# Interface changes in a nanobody designed against an XRE-family regulator

The target was an XRE-family transcriptional regulator from Alphaproteobacteria: MEIREIFAHNLRAARQARGLSQEELAHRADIDRTYISSLERRVYGASIDVVDRLASVLEMEASDLLKRPTVGNRLPSAEPPKPDK

The starting nanobody, numbered sequentially along its chain, was: QVQLVESGGGLVQAGGSLRLSCAASGFTSDPINMNWFRRAPGKEREFVAAITRSGSRTFYTDSVQGRFTISRDHAKNTVSLQMNSLRPEDTAVYYCAAFDVGGGEFYLYWGQGTRVTVSA

Modelled complex:
């Protein structure tokens, strides 16, 4: 999985887990909404500063937005609240 | 199996303090972050505070900034919320939450909540 795919996946998942629309995230990060959409679609690469600004808004470490998701190594919780769609 | 168990809720007078605790178990590694949310009667759940995996960053909603402090104890695998200068509008059920990856999917795991009532 390429780093743009990892970032796009994690950004969308973290945003959805916070209940933020792309527009709300864009406003809080002071970034254009279409740029947020393009990042989530892997159209653009983000600078290190943009990654950090997004992580701050999402209450995460920047490194966790770039961390490859672990596949198949965890027992599911008894009741996750929602899938990310 | 992941479990989050909150404790420390109760009834307190305005200006008072409470400390909430959340015990996390069943995670194979530290989750991406730990959070507190709250739901006041008749309102939607709102974000209160978060702390990152390493504890290097903390975040607070504006209405609790300077009054609430989130912290974590990696040895006990717990996260705490120290609530000072409590106001009646802080009355809510407080939920511990953790963001992590399971089976290739992202999940926000929730505790059952602990009730906090702040009387005037």
């Amino acid at each position: 999985m390429e780093i743009r795919e990892i970032f796009a996946h994690n950004l969308r998942a973290a945003r959805q887990a916070r209940g933020l629309s792309q527009e709300e995230l864009a406003h809080r990060a002071d970034i254009d909404r279409t740029y947020i959409s393009s990042l989530e679609r892997r159209v653009y690469g983000a600078s290190i500063d943009v990654v950090d600004r997004l992580a701050s808004v999402l209450e995460m470490e920047a490194s966790d937005l770039l961390k490859r998701p672990t596949v198949g190594n965890r027992l599911p919780s008894a009741e996750p609240p929602k899938p990310d769609k | 199996q992941v479990q989050l168990v909150e404790s420390g809720g109760g009834l307190v007078q305005a200006g008072g303090s409470l400390r909430l605790s959340c015990a996390a178990s069943g995670f194979t590694s530290d989750p991406i972050n730990m959070n507190w949310f709250r739901r006041a009667p008749g309102k939607e759940r709102e974000f209160v505070a978060a702390i990152t995996r390493s504890g290097s960053r903390t975040f607070y909603t504006d209405s609790v900034q300077g009054r609430f402090t989130i912290s974590r104890d990696h040895a006990k695998n717990t996260v705490s919320l120290q609530m000072n200068s409590l106001r009646p509008e802080d009355t809510a059920v407080y939920y511990c939450a953790a963001f992590d990856v399971g089976g290739g999917e992202f999940y926000l795991y929730w505790g059952q909540g602990t009730r906090v009532t702040v009387s005037a």

All structures and outcomes described here are computational predictions, not laboratory measurements.

1. The first candidate carried L108F in CDR3. The starting design had no reliable pose, so the contacts of L108 were unknown. In the model, L108F rendered the binder far stickier toward the target. F108 lay against target R18, suggesting that a flat ring suited the long arginine side chain better than leucine did. This candidate became the current lead.

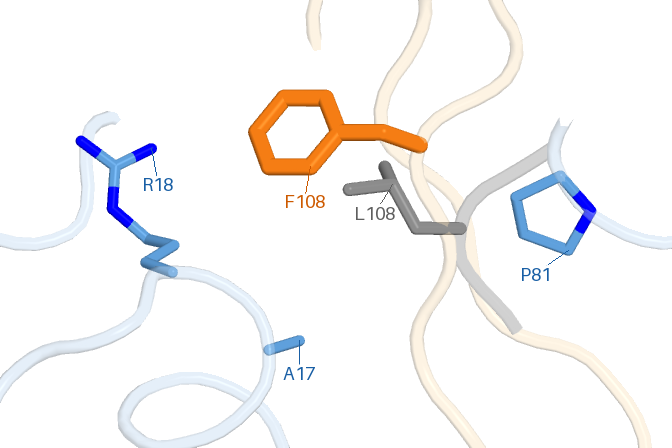
L108F with target A17, R18 and P81, showing the old side chain in gray, the new one in orange and target residues in blue. The close-ups each come from a single predicted structure, whose polar contacts are dashed; the description keeps to bonds found in a majority of the models.

2. F59N in CDR2 was combined with F106E in CDR3. F59 had rested on target S56 and E59, and F106 on the target's helical residues N10, A13 and A14. With these changes, the binder was predicted to bind far worse than the current lead. No reliable pose remained. Replacing rings with polar groups probably removed important packing, although neither change was isolated.

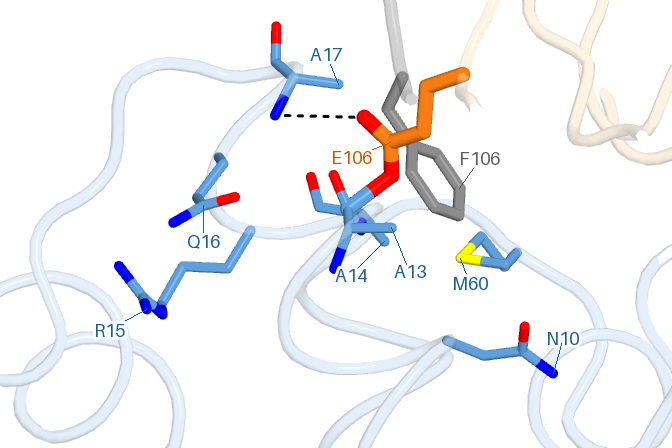
F106E with target N10, A13, A14 and neighboring residues.

3. V101N and Y107F were made together in CDR3, where V101 had grazed target N73 and Y107 had lain against target L75. Predicted binding was about steady, and neither change was kept. N101 brushed target N10, F107 met target P76, and binder G103 gained a hydrogen bond between its backbone and that of target T70. The tyrosine hydroxyl appeared dispensable, unless the two changes offset each other.

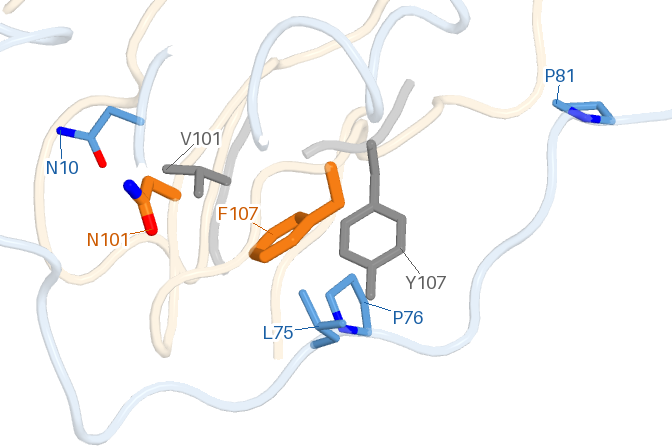
Y107F and V101N with target N10, L75, P76 and P81.

4. T52N in CDR2 was paired with G102F in CDR3. T52 had packed against target M60 and E61, while G102 had lightly touched target N73 and L75. The pair rendered the modelled binder less sticky than the current lead. The pose moved: N52 retained only E61, F102 met target R74 and L75, and binder W110 reached target P81. Lost M60 packing or lost glycine flexibility may have outweighed the added contacts.

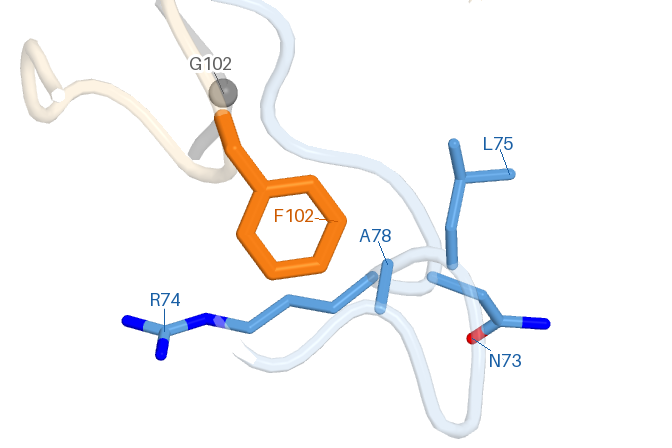
G102F with target N73, R74, L75 and A78.

5. Y107E replaced the CDR3 ring that lay on target L75 with an acidic side chain. With this change, the binder was expected to bind worse than the current lead. E107 found no stable partner, and binder F99 lost its packing against target M60. A carboxylate was probably a poor substitute for a ring beside the nonpolar leucine.

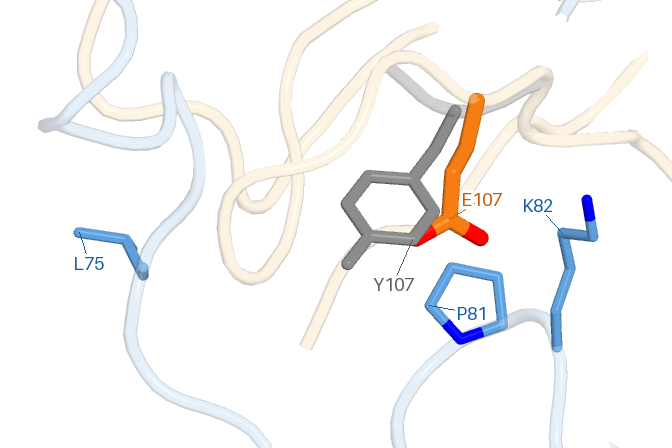
Y107E with target L75, P81 and K82.

6. F106L put a smaller hydrophobic residue where the CDR3 phenylalanine had covered target N10, A13 and A14. Computed binding was far lower than for the current lead, and the binder could not be placed with confidence. Hydrophobicity alone seemed insufficient. The small alanines probably left a shallow helical surface that a broad ring covered better than a branched chain.

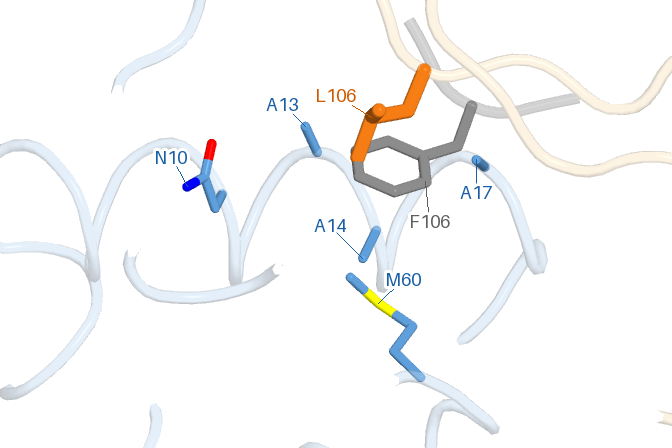
F106L with target N10, A13, A14, A17 and M60.

7. F108V exchanged the CDR3 ring on target R18 for a short, branched side chain. In the prediction, this rendered the binder far less sticky than the current lead. As with the original leucine, no dependable pose emerged. Valine presumably lacked the reach and flat face needed to lie along the arginine.

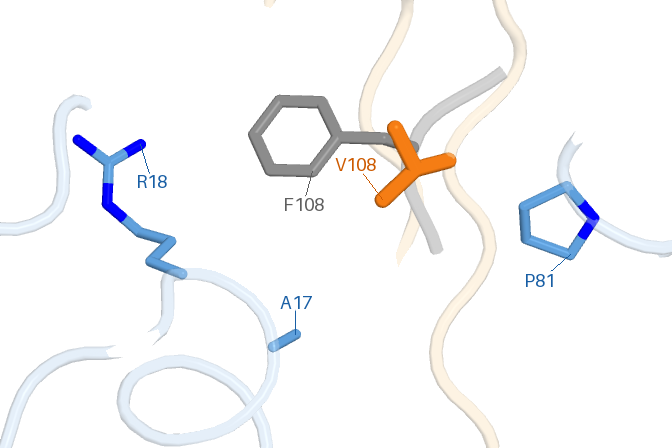
F108V laid onto the earlier design's pose, with target A17, R18 and P81.

8. F108N replaced the same ring on target R18 with a small amide. The binder was predicted to bind far worse than the current lead. N108 formed a hydrogen bond to the backbone of target A17 in an altered pose, but this apparently could not replace the aromatic packing. F108 was retained.

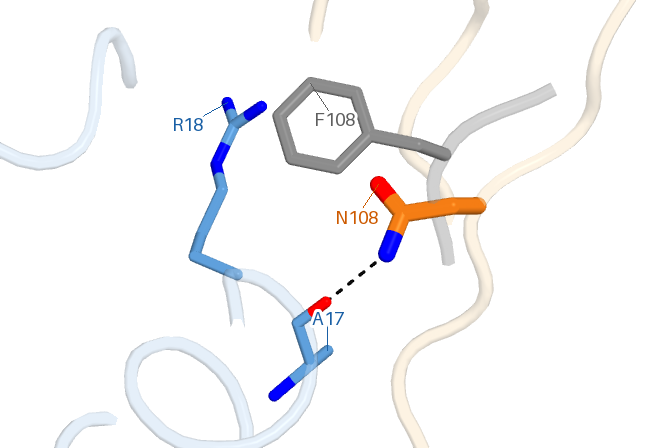
F108N with target A17 and R18.

9. F59S removed the CDR2 ring that rested on target S56 and E59. Modelled binding was lower than for the current lead. S59 hydrogen-bonded to target E59, while binder R57 gained packing on target S56 and a hydrogen bond to the backbone of target M60. These additions probably fell short because polar groups must give up water to pair, whereas burying a ring is generally favorable.

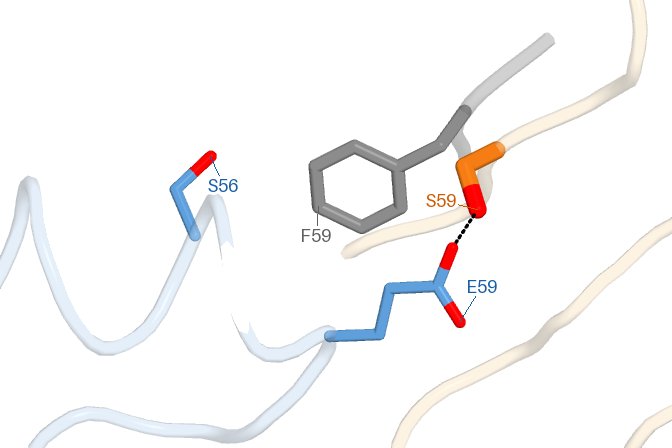
F59S with target S56 and E59.

10. F99E and D100F changed adjacent CDR3 positions. F99 had nestled among target A14, A17, R18 and M60, whereas D100 had only skimmed target N73. Together they rendered the modelled binder far less sticky than the current lead, with no credible pose. Placing a charge in the largely nonpolar F99 site was a plausible cause, but a contribution from D100F could not be excluded.

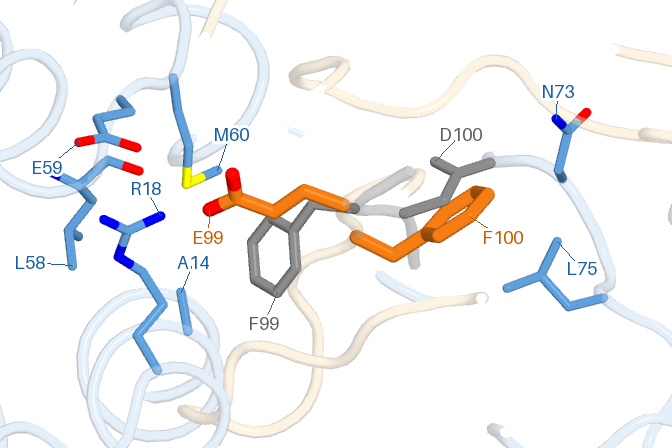
F99E and D100F laid onto the earlier design's pose, with target residues including A14, R18, M60 and N73.

11. I32V in CDR1 accompanied G104A in CDR3. I32 had contacted target M60 and D64, and the G104 backbone had hydrogen-bonded to target H9. With both changes, the binder was predicted to bind better, and it became the current lead. V32 and A104 kept the same partners, so these contacts did not explain the gain. Alanine may have stiffened the loop, or valine may have fitted more easily, but neither was tested alone.

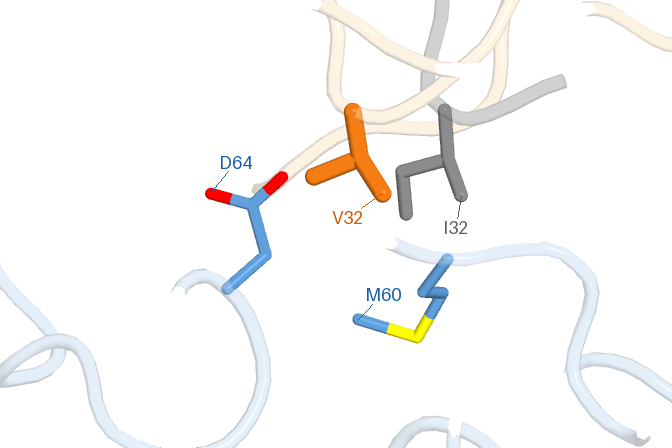
I32V with target M60 and D64.

12. F99L and V101R were combined in CDR3. In the current lead, F99 sat against target A14, A17 and M60, and the V101 backbone hydrogen-bonded to target N73. Computed binding was roughly steady, and the candidate was not adopted. L99 retained only M60, while R101 hydrogen-bonded to target N10 and lay against target P69. A loss at one position may have balanced a gain at the other.

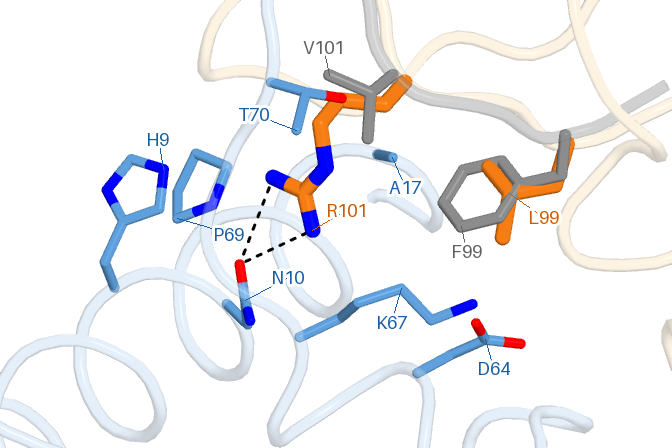
V101R and F99L with target residues including N10, A17 and P69.

13. N33D made an acid of the CDR1 amide that hydrogen-bonded to the backbone of target E59. In the model, this rendered the binder far less sticky than the current lead, and its placement became uncertain. Despite its similar shape, aspartate cannot normally donate a hydrogen bond to a backbone carbonyl. Its charge was probably also unwelcome near target E59 and D64.

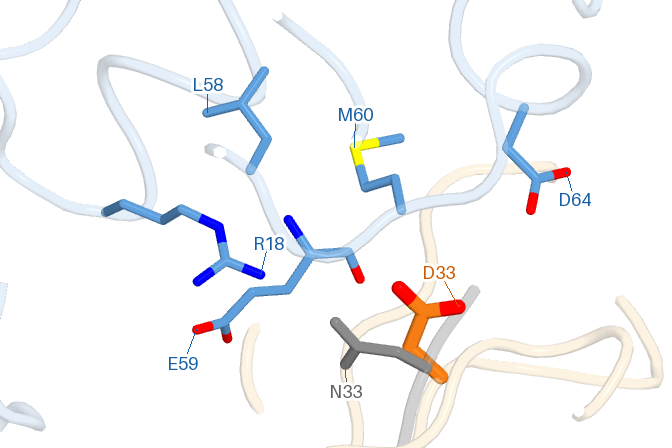
N33D laid onto the earlier design's pose, with target R18, L58, E59, M60 and D64.

14. Y109L replaced a CDR3 tyrosine that packed against target N73 and P76 and hydrogen-bonded to the backbone of target R74. The binder was expected to bind worse than the current lead. L109 made no lasting contact, and binder T28, D100 and V101 lost hydrogen bonds to target N73. The tyrosine's ring and hydroxyl had probably helped hold this target loop against the binder.

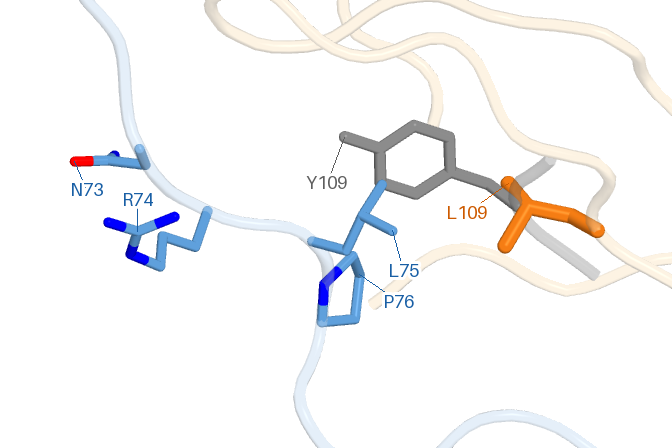
Y109L with target N73, R74, L75 and P76.

15. R57Y put a neutral aromatic residue in place of the CDR2 arginine that formed a salt bridge with target D52. Predicted binding was far lower than for the current lead. Y57 scarcely reached target E61, the pose changed, and binder T28, D100 and V101 again lost hydrogen bonds to target N73. The charge pair therefore seemed to help orient the whole nanobody.

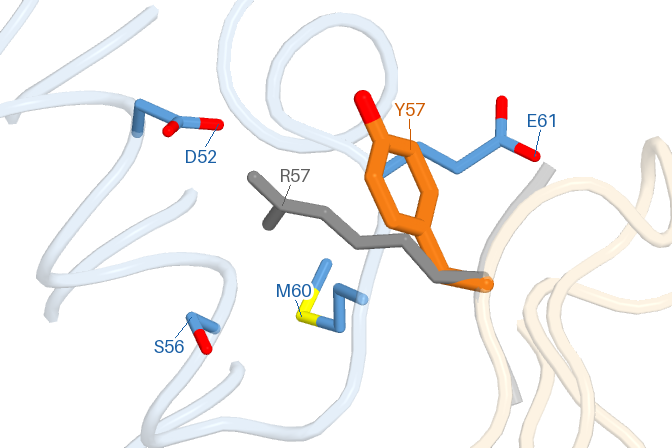
R57Y with target D52, S56, M60 and E61.

16. V101R was made alone, at the CDR3 position whose backbone bonded to target N73. It rendered the modelled binder stickier than the current lead and was kept. R101 hydrogen-bonded to target N10 and rested on target P69, probably because arginine offered both a polar tip and a long stem for packing. Since candidate 12 differed only by also carrying F99L, that change had apparently cancelled the benefit.

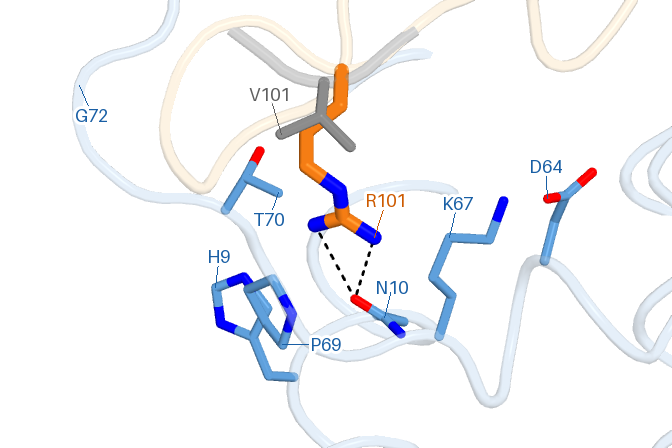
V101R with target residues including H9, N10, K67 and P69.

Candidate 16 was the best design overall. It carried I32V, V101R, G104A and L108F, and was predicted to bind far better than the start, with a confidently modelled interface. Its sequence was: QVQLVESGGGLVQAGGSLRLSCAASGFTSDPVNMNWFRRAPGKEREFVAAITRSGSRTFYTDSVQGRFTISRDHAKNTVSLQMNSLRPEDTAVYYCAAFDRGGAEFYFYWGQGTRVTVSA

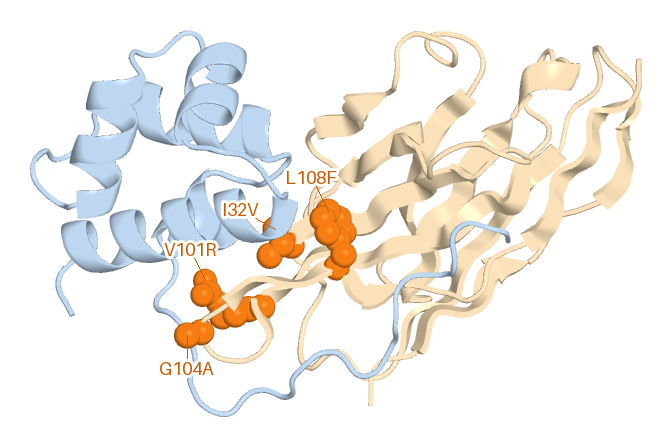
The final complex, with the target in pale blue, the binder in pale orange and side chains that differ from the start as orange spheres.

Against this target, the predictions favored aromatic rings on the helical surfaces: binder F99 on target A14, A17, R18 and neighboring M60, binder F106 on target N10, A13, A14 and M60, and binder F108 on target R18. Leucine was a poorer choice at all three positions. Rings were also preferred at binder position 59, against target S56 and E59, and at binder positions 107 and 109, along the target loop at L75 and P76.

The favored polar contacts were specific: a neutral donor at binder N33 for the backbone of target E59, a positive charge at binder R57 for target D52, and a long donor at binder R101 reaching target N10 and P69. The small binder residues V32 and A104 were favored as a pair. The predictions argued against shrinking the interface rings, trading their packing for hydrogen bonds, removing the R57 salt bridge, or introducing acids beside the target's nonpolar or acidic patches.